# A nanobody against a YkoF-like protein

The target is a thiamin/hydroxymethyl pyrimidine-binding YkoF putative domain-containing protein from Koleobacter methoxysyntrophicus, possibly just one domain of it. The starting design is a 120-residue nanobody, and the prediction cannot place it on the target with any confidence.

Target sequence: MSCQLAFYPLETKNINDAVNQVLSIIDTAPVQSETTPLNTLIFGELENIVKLLEKIASVMDKRGIKFAMQVSLSNHCGCKG

Starting nanobody: QVQLQESGGGLVQPGGSLRLSCAASGSIKNFDIEGWYRQDPGKGRELVALITSRGRANYAGSVKGRFTISRDNAKNTVYLEMSSLKPEDTAVYYCNADAYSDYHDYLDFWGQGTQVTVSS

Predicted structure:
Amino acid sequence: MSCQLAFYPLETKNINDAVNQVLSIIDTAPVQSETTPLNTLIFGELENIVKLLEKIASVMDKRGIKFAMQVSLSNHCGCKG
Amino acid sequence: QVQLQESGGGLVQPGGSLRLSCAASGSIKNFDIEGWYRQDPGKGRELVALITSRGRANYAGSVKGRFTISRDNAKNTVYLEMSSLKPEDTAVYYCNADAYSDYHDYLDFWGQGTQVTVSS
């Protein structure tokens, strides 16, 4: 499975700090990832990707960081394993 | 329960160095993410540095190249090595650690804070 994630911090002066927190959360998951200036590409098993997306939302919500998040999932993997 | 204890703060001249320590005690020893945040009076906390359970470090742009985060697993302690300190680094520094103990239980822990003052 492949996932395209775009994370948009809202109502914050420290956009880079919020993005770095999300990237650190992704690093804890059993997935492969690649970050671009526009988004993060995530590759792995669907169950692990879904758990990761829930973790990102839950952690950032509990930290009081307002956000929007766009997610695209595909069963056509463009990754190299 | 988890308790985070910061130490190593203080008064230092511009260009100086400090090492902050954050020792964790209690029932949770395997944190997912640990880090340092800082706060000026009347402002929100800003990220300084994070380190993950896999050892990946991330830094705020304002401290990159000057600060280093590291972890000693045997002591369950996270360090922030601060060098080339500037007056704008003056803040209360807070240690943070989190754990995701099961599917829906996110546990987030904070220390009491340690003052770092950079003044000539």
């Amino acid at each position: 499975m492949s996932c395209q994630l775009a994370f948009y911090p809202l109502e914050t002066k420290n956009i880079n700090d919020a993005v770095n927190q999300v990237l650190s959360i992704i690093d804890t998951a059993p997935v492969q990832s690649e970050t671009t200036p526009l988004n993060t590409l995530i590759f792995g098993e669907l169950e692990n990707i879904v758990k990761l997306l829930e973790k990102i939302a839950s952690v950032m919500d509990k930290r009081g960081i307002k956000f929007a998040m766009q997610v695209s999932l595909s069963n056509h993997c463009g990754c190299k394993g | 329960q988890v308790q985070l204890q910061e130490s190593g703060g203080g008064l230092v001249q511009p260009g100086g160095s400090l090492r902050l320590s954050c020792a964790a005690s209690g029932s949770i020893k395997n944190f997912d993410i640990e880090g340092w945040y800082r706060q000026d009076p009347g402002k929100g906390r800003e990220l300084v540095a994070l380190i993950t359970s896999r050892g990946r470090a991330n830094y705020a742009g304002s401290v990159k190249g000057r600060f280093t985060i590291s972890r000693d697993n045997a002591k369950n302690t996270v360090y922030l090595e601060m060098s080339s300190l500037k007056p704008e680094d003056t803040a209360v520094y807070y240690c943070n650690a989190d754990a995701y103990s099961d599917y829906h239980d996110y546990l987030d822990f904070w220390g009491q804070g340690t003052q770092v003052t950079v003044s000539s």

All structures and outcomes here are computed, and none rests on a measured affinity. Residues are numbered sequentially along each chain, not by an antibody scheme. Replacements are always in the nanobody, and each design is built on, and compared with, the working design, meaning the best one so far.

## CDR2 and the helix around target S24

The first replacement is N58F, in CDR2. With the starting complex unsettled, we cannot say what the asparagine touches. The variant's affinity is estimated to be higher than that of the start, and it becomes the working design.

Now there is a pose to read, with F58 lying against target N20, L23 and S24. Those residues span a turn of helix, and the ring probably offers the leucine and its neighbours a broad nonpolar surface that asparagine cannot supply.

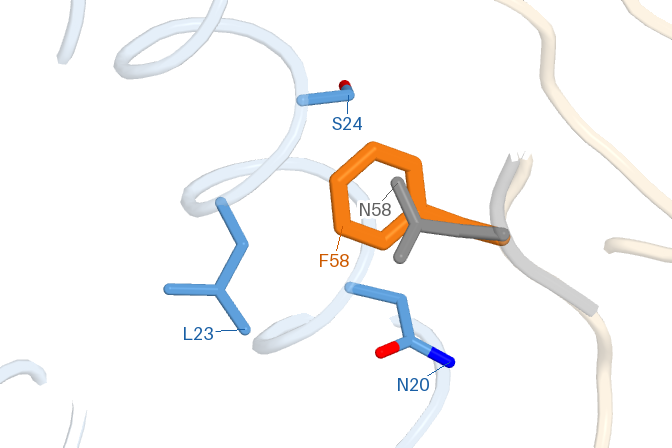
N58F beside target N20, L23 and S24, with the old side chain in gray, the new one in orange and the target's residues in blue. Each close-up shows one of several predicted models, with close polar atoms joined by dashes; some don't hold up in repeat predictions, and the text doesn't count them.

## CDR1, CDR3 and the surface near target R63

D98E lengthens a CDR3 side chain that forms a salt bridge with target R63. The prediction classes it as affinity-reducing, so D98 stays.

Glutamate still makes the bridge, but two other links disappear: binder D32 to target K55, and the hydrogen bond from binder Y106 to R63. The extra methylene may force small adjustments that cost contacts elsewhere.

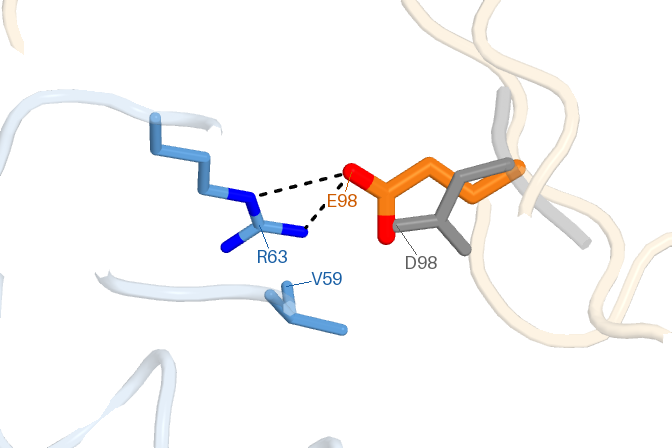
D98E with target V59 and R63.

Next comes I33H in CDR1, where the isoleucine rests on target S24, I25 and T28. This one is dropped, as it is predicted to bind less well.

Histidine touches the same three residues and even adds a hydrogen bond to the S24 backbone. Meanwhile binder L47 moves from target D17 to Q21, and Y106 loses its bond to R63. A patch built around I25 probably suits a branched hydrocarbon better than a flat, polar ring.

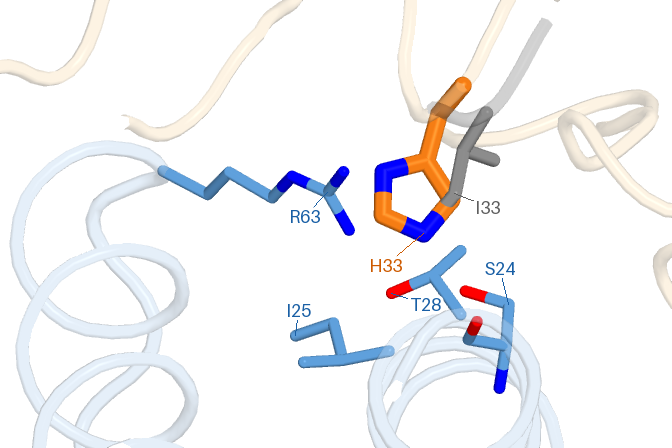
I33H with target S24, I25, T28 and R63.

S53N/Y106F changes two loops. In CDR2, S53 only grazes target T28; in CDR3, Y106 lies on target V59 and K62 and hydrogen-bonds to R63. Estimated affinity rises, and both replacements join N58F in the working design.

N53 is as marginal a contact as the serine was. F106 keeps V59 and K62 and now packs against R63 in place of the hydrogen bond. The aliphatic stems of lysine and arginine can be good partners for a ring, which may explain the gain, but neither replacement is tested alone.

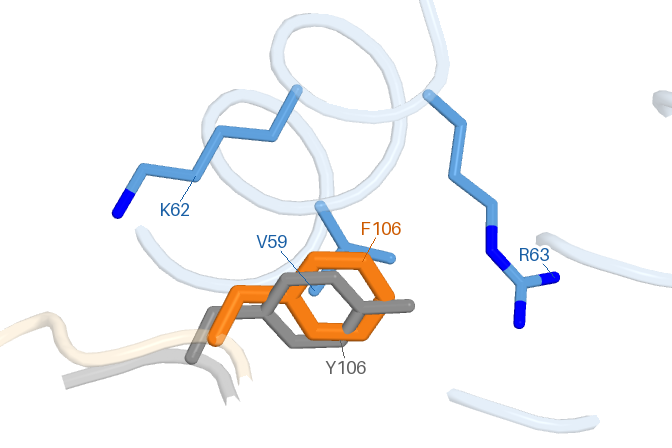
Y106F with target V59, K62 and R63.

## The two helices, around target E54 and D27

In F58V/Y100F/H104P, the first residue replaced is the ring covering target L23 and S24. The other two, both in CDR3, hydrogen-bond to target E54, and Y100 also lies along K55, S58 and V59. The design is classed as strongly affinity-reducing in the prediction and is set aside.

V58 reaches only N20, F100 settles on T28 and K55, and P104 has no lasting contact. Binder D32 trades its K55 salt bridge for contact with T28, and the bridge from binder D108 to target R63 goes too. Contacts suffer on both helices, so this design alone cannot apportion the blame.

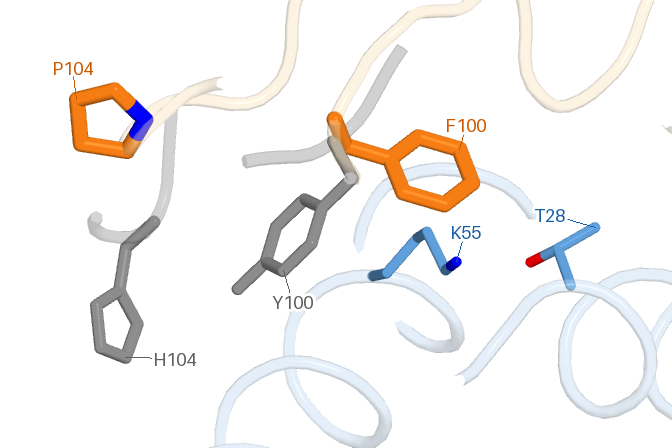
Y100F and H104P with target T28 and K55, the old binder superposed on the new pose.

D32T/R56S/D105R alters a charge in each CDR. D32 pairs with target K55, R56 leans on and pairs with target D27, and D105 has no persistent partner. Predicted binding is far weaker, and the design is discarded.

No reliable pose remains. Removing two salt bridges while adding an arginine to a loop facing a basic surface is a plausible cause, though the three effects cannot be separated.

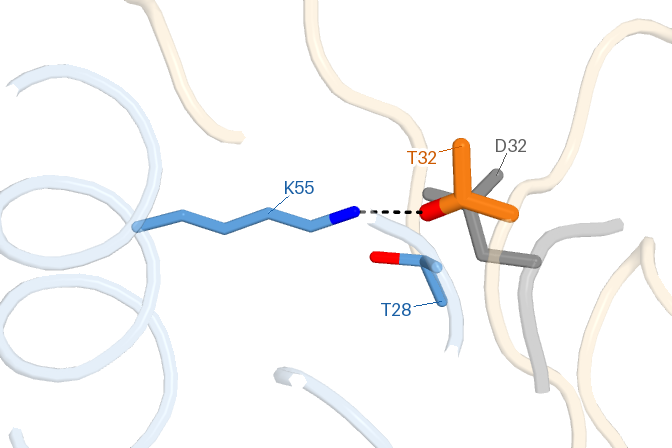
D32T with target T28 and K55.

F58Y/H104Y/F106N replaces the ring on target L23 and S24, the histidine bonded to E54, and the ring over V59, K62 and R63. Its estimated affinity falls far below that of the working design.

Y58 looks comfortable, covering N20, L23 and S24 and hydrogen-bonding to the L23 backbone. The visible damage is in CDR3: Y104 finds no stable partner, N106 merely brushes S58 and K62, and Y100 lets go of E54 and S58. Losing the nonpolar cover at 106 is a reasonable suspect, but we cannot judge any one replacement from this.

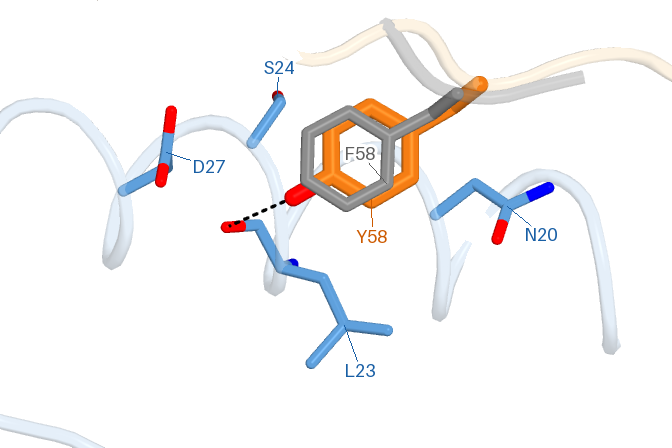
F58Y with target N20, L23, S24 and D27.

D32N by itself swaps the CDR1 carboxylate paired with target K55 for an amide of nearly the same shape. The computed verdict is affinity-reducing, and the aspartate is retained.

N32 hardly reaches the target, just skimming T28. Binder T52 gains contact with T28, but Y100 again loses E54 and S58. The negative charge seems to matter, perhaps as much for seating the neighbouring loops as for the salt bridge itself.

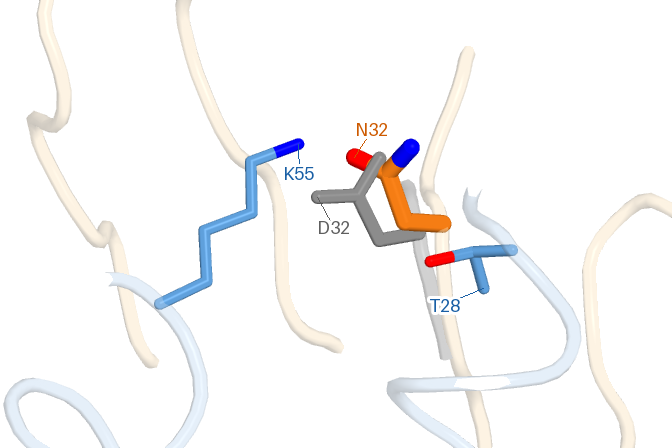
D32N with target T28 and K55.

Y100F/H104P revisits the CDR3 pair with F58 left in place. It removes the two groups that hydrogen-bond to target E54, one belonging to the tyrosine that lies on K55, S58 and V59. The variant is expected to bind less well and is not kept.

F100 now touches I25, T28 and K55, with a backbone hydrogen bond to K55, while P104 holds on to nothing. The D32 and D108 salt bridges are both lost, and the new packing apparently does not repay the missing polar contacts. The penalty is smaller than with F58V included, which supports the value of a large side chain at 58.

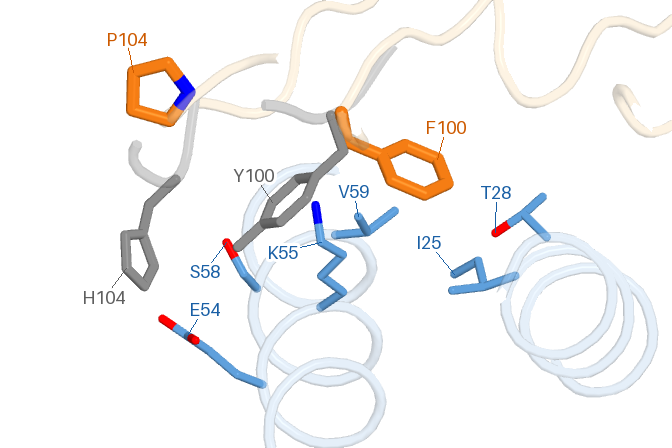
Y100F and H104P with target I25, T28, E54, K55, S58 and V59.

## CDR2 along target Q21 to A29

R54E/R56G removes two CDR2 arginines. R54 hydrogen-bonds to the backbone of target D27 and A29, where the helix ends, and R56 forms the salt bridge with D27. Affinity is estimated to be much lower, so both arginines stay.

E54 and G56 of the binder make only glancing contact with D27. L50 and T52 pick up target S24 and T28, but Y100 leaves S58 and V59. An aspartate beside exposed backbone carbonyls should favor positive hydrogen-bond donors, and this design offers it an acid and a glycine.

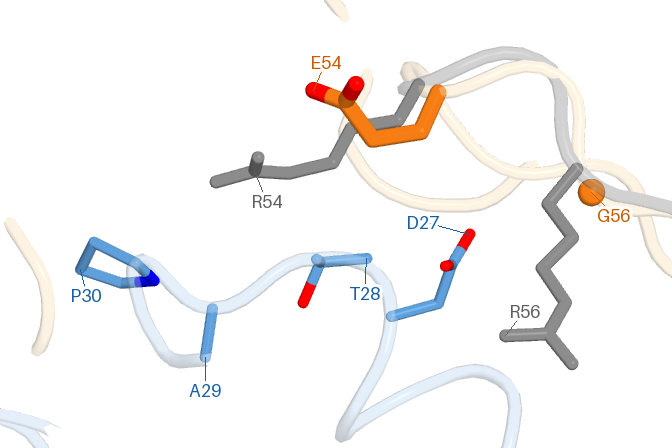
R54E and R56G with target D27, T28, A29 and P30.

L50S/N96Y shrinks a CDR2 leucine resting on target Q21 and enlarges a CDR3 asparagine that hydrogen-bonds to target R63. The prediction marks it as strongly affinity-reducing, and it is left behind.

Y96 still bonds to R63, but S50 scarcely touches S24 and the nanobody shifts. Framework L47 loses both its packing and its backbone hydrogen bond at target D17, and Y100 loses S58. Taking bulk from one spot and adding it at another probably spoils the fit.

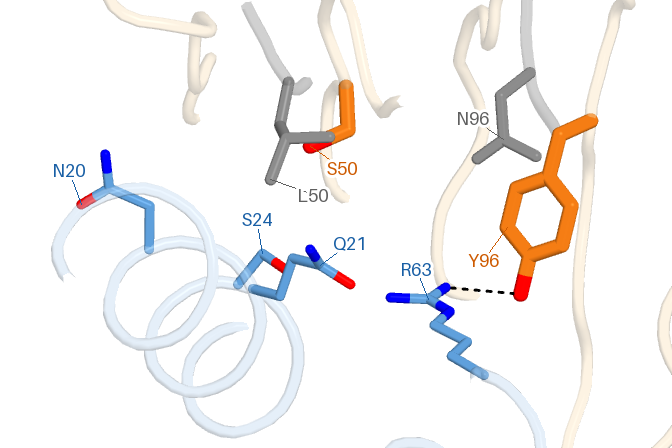
L50S and N96Y with target N20, Q21, S24 and R63.

D32N/T52F combines removal of the charge facing target K55 with a change to T52, which sits against target S24 and D27 and hydrogen-bonds to the latter. This is another drop, with far poorer predicted binding.

The complex can no longer be placed confidently. Since D32N alone costs less, T52F appears to add damage of its own. A phenyl ring cannot make the threonine's hydrogen bond and may be too big for the space.

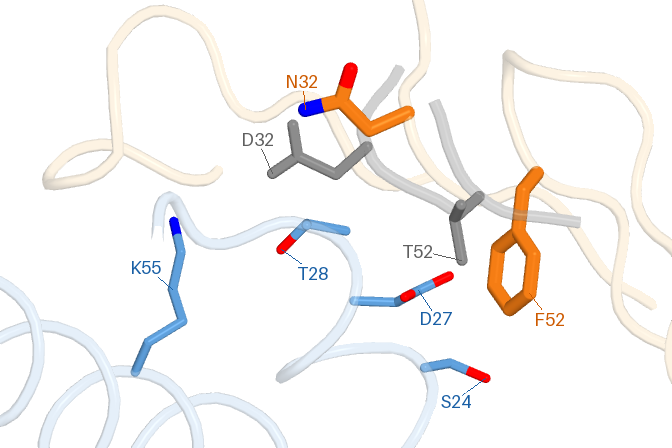
T52F and D32N with target S24, D27, T28 and K55.

L50I/R56G/F106D changes the leucine on target Q21, the arginine paired with D27, and the ring on V59, K62 and R63. Estimated affinity is far below the working design's, and none of the three is carried forward.

Again there is no trustworthy pose. An aspartate near K62 and R63 might look attractive, but it gives up the nonpolar cover on V59 just as R56G gives up a salt bridge. Either could matter, as could the altered branching at 50.

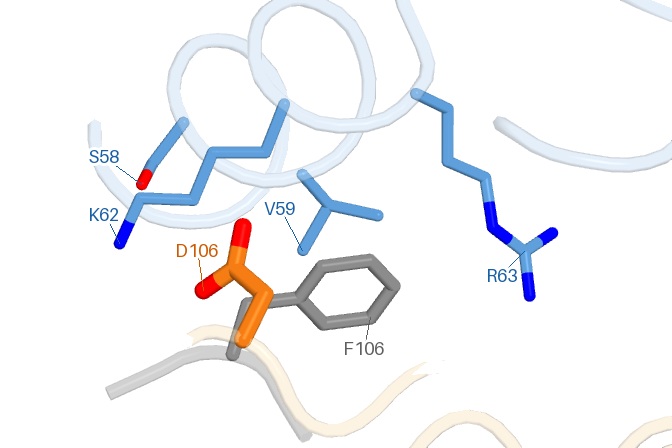
F106D with target S58, V59, K62 and R63, the variant superposed on the earlier design's pose.

L50S alone takes the leucine off target Q21 while leaving N96 intact. It comes out as affinity-reducing in the prediction, though less severely than with N96Y, and L50 stays.

The nanobody repositions so that S50 hydrogen-bonds to target R63, with framework Y37 and L47 also against that arginine. In exchange, I33 leaves S24 and T28, and L47 loses its bond to D17. Both designs containing S50 shift, suggesting that the leucine's bulk helps set the pose.

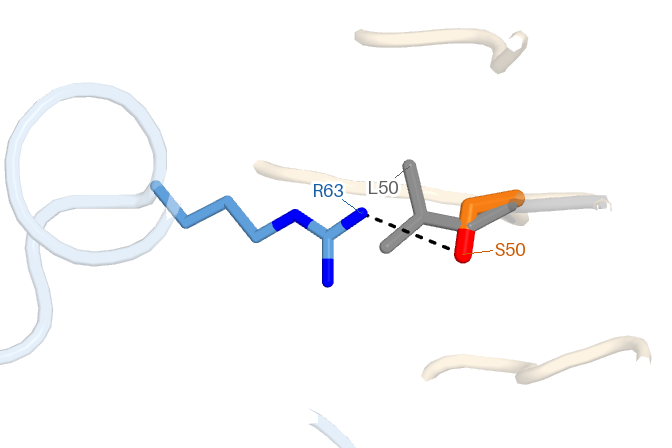
L50S with target R63, the old binder superposed on the new pose.

## CDR3 and CDR1 around target V59 and T28

D98L/Y100F/H104P removes the salt bridge from D98 to target R63, along with the hydrogen bonds from Y100 and H104 to target E54. This one is a keeper, predicted to bind better, and all three replacements enter the working design.

L98 packs against V59, F100 spans I25, K55 and V59, and P104 remains without a regular partner. F106 exchanges R63 for S58, T52 gains T28, and D32 loses its bridge to K55. Because Y100F/H104P alone is unfavorable on the same background, D98L is what turns the result, although it is never tested without them. Leucine probably completes a hydrophobic cluster around V59, which neither aspartate nor glutamate could do.

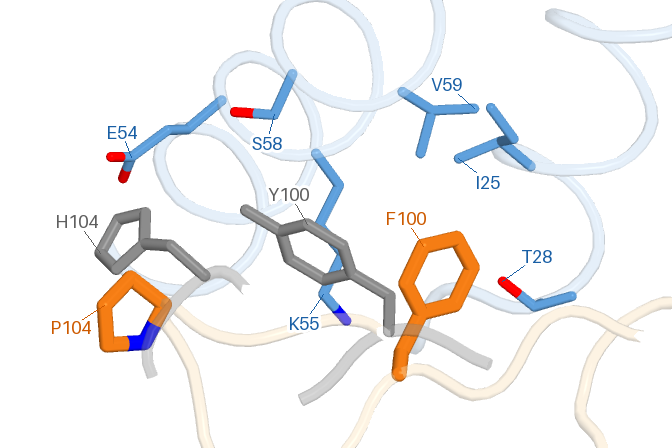
Y100F and H104P with target I25, T28, E54, K55, S58 and V59.

D32N returns in this new setting, where the aspartate rests on target T28 and has no salt bridge. Its affinity is estimated to be far lower than that of the working design, so D32 is kept.

N32 makes no sustained contact, the pose moves, and neighbouring I33 comes away from S24, I25 and T28. New hydrogen bonds from binder E34 to target S24 and from binder R54 to the target V31 backbone do not make up for it. A lost K55 bridge cannot be the explanation here, and the contacts do not reveal why so small a change moves the nanobody.

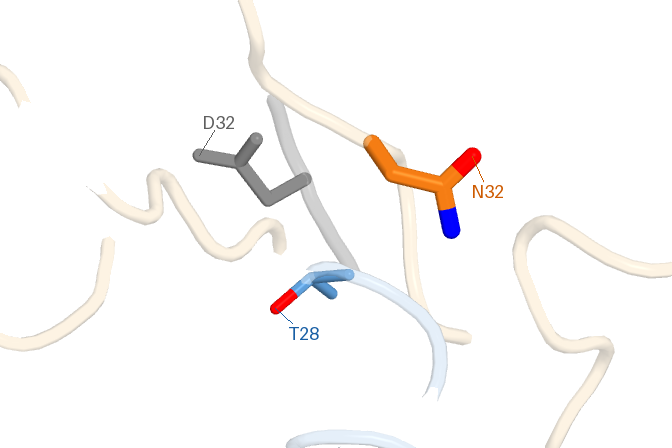
D32N with target T28.

## The whole interface

The best design overall carries S53N/N58F/D98L/Y100F/H104P/Y106F. It is predicted to bind far better than the start, with an interface of moderate confidence.

Final nanobody: QVQLQESGGGLVQPGGSLRLSCAASGSIKNFDIEGWYRQDPGKGRELVALITNRGRAFYAGSVKGRFTISRDNAKNTVYLEMSSLKPEDTAVYYCNALAFSDYPDFLDFWGQGTQVTVSS

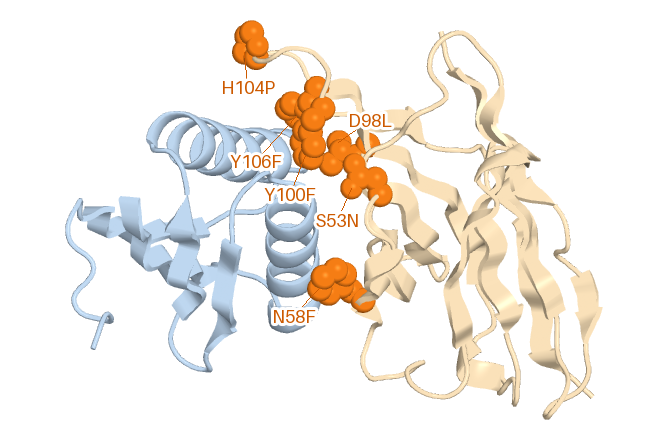
The whole final complex, with the target in pale blue, the binder in pale orange and the side chains that differ from the start as orange spheres.

The predictions favor nonpolar cover across both target helices. On the first, that means a large ring at binder 58 over N20, L23 and S24, leucine at 50 against Q21, and isoleucine at 33 on S24, I25 and T28. Around target V59 they favor L98, F100 and F106 together, with F100/P104 paying off only alongside L98.

Polar contacts surround this packing. Target D27 is best served by a small hydrogen-bonding residue at binder 52 and arginines at 54 and 56, although R56 only packs against it in the final model. Binder Y37, N96 and D108 engage target R63, Y103 bonds to target E54, and the L47 backbone holds target D17; of these, only N96 is varied. Aspartate is preferred at 32 with or without a salt bridge.

The changes to avoid, on these predictions, are shrinking 50 or 58, adding bulk at 52 or 96, neutralizing 32, and putting histidine at 33 or glutamate at 98. Designs that strip the CDR2 arginines or put a small polar residue at 106 also fare badly, though always with other replacements present. An added hydrogen bond seldom rescues a design here once the packing around it is disturbed.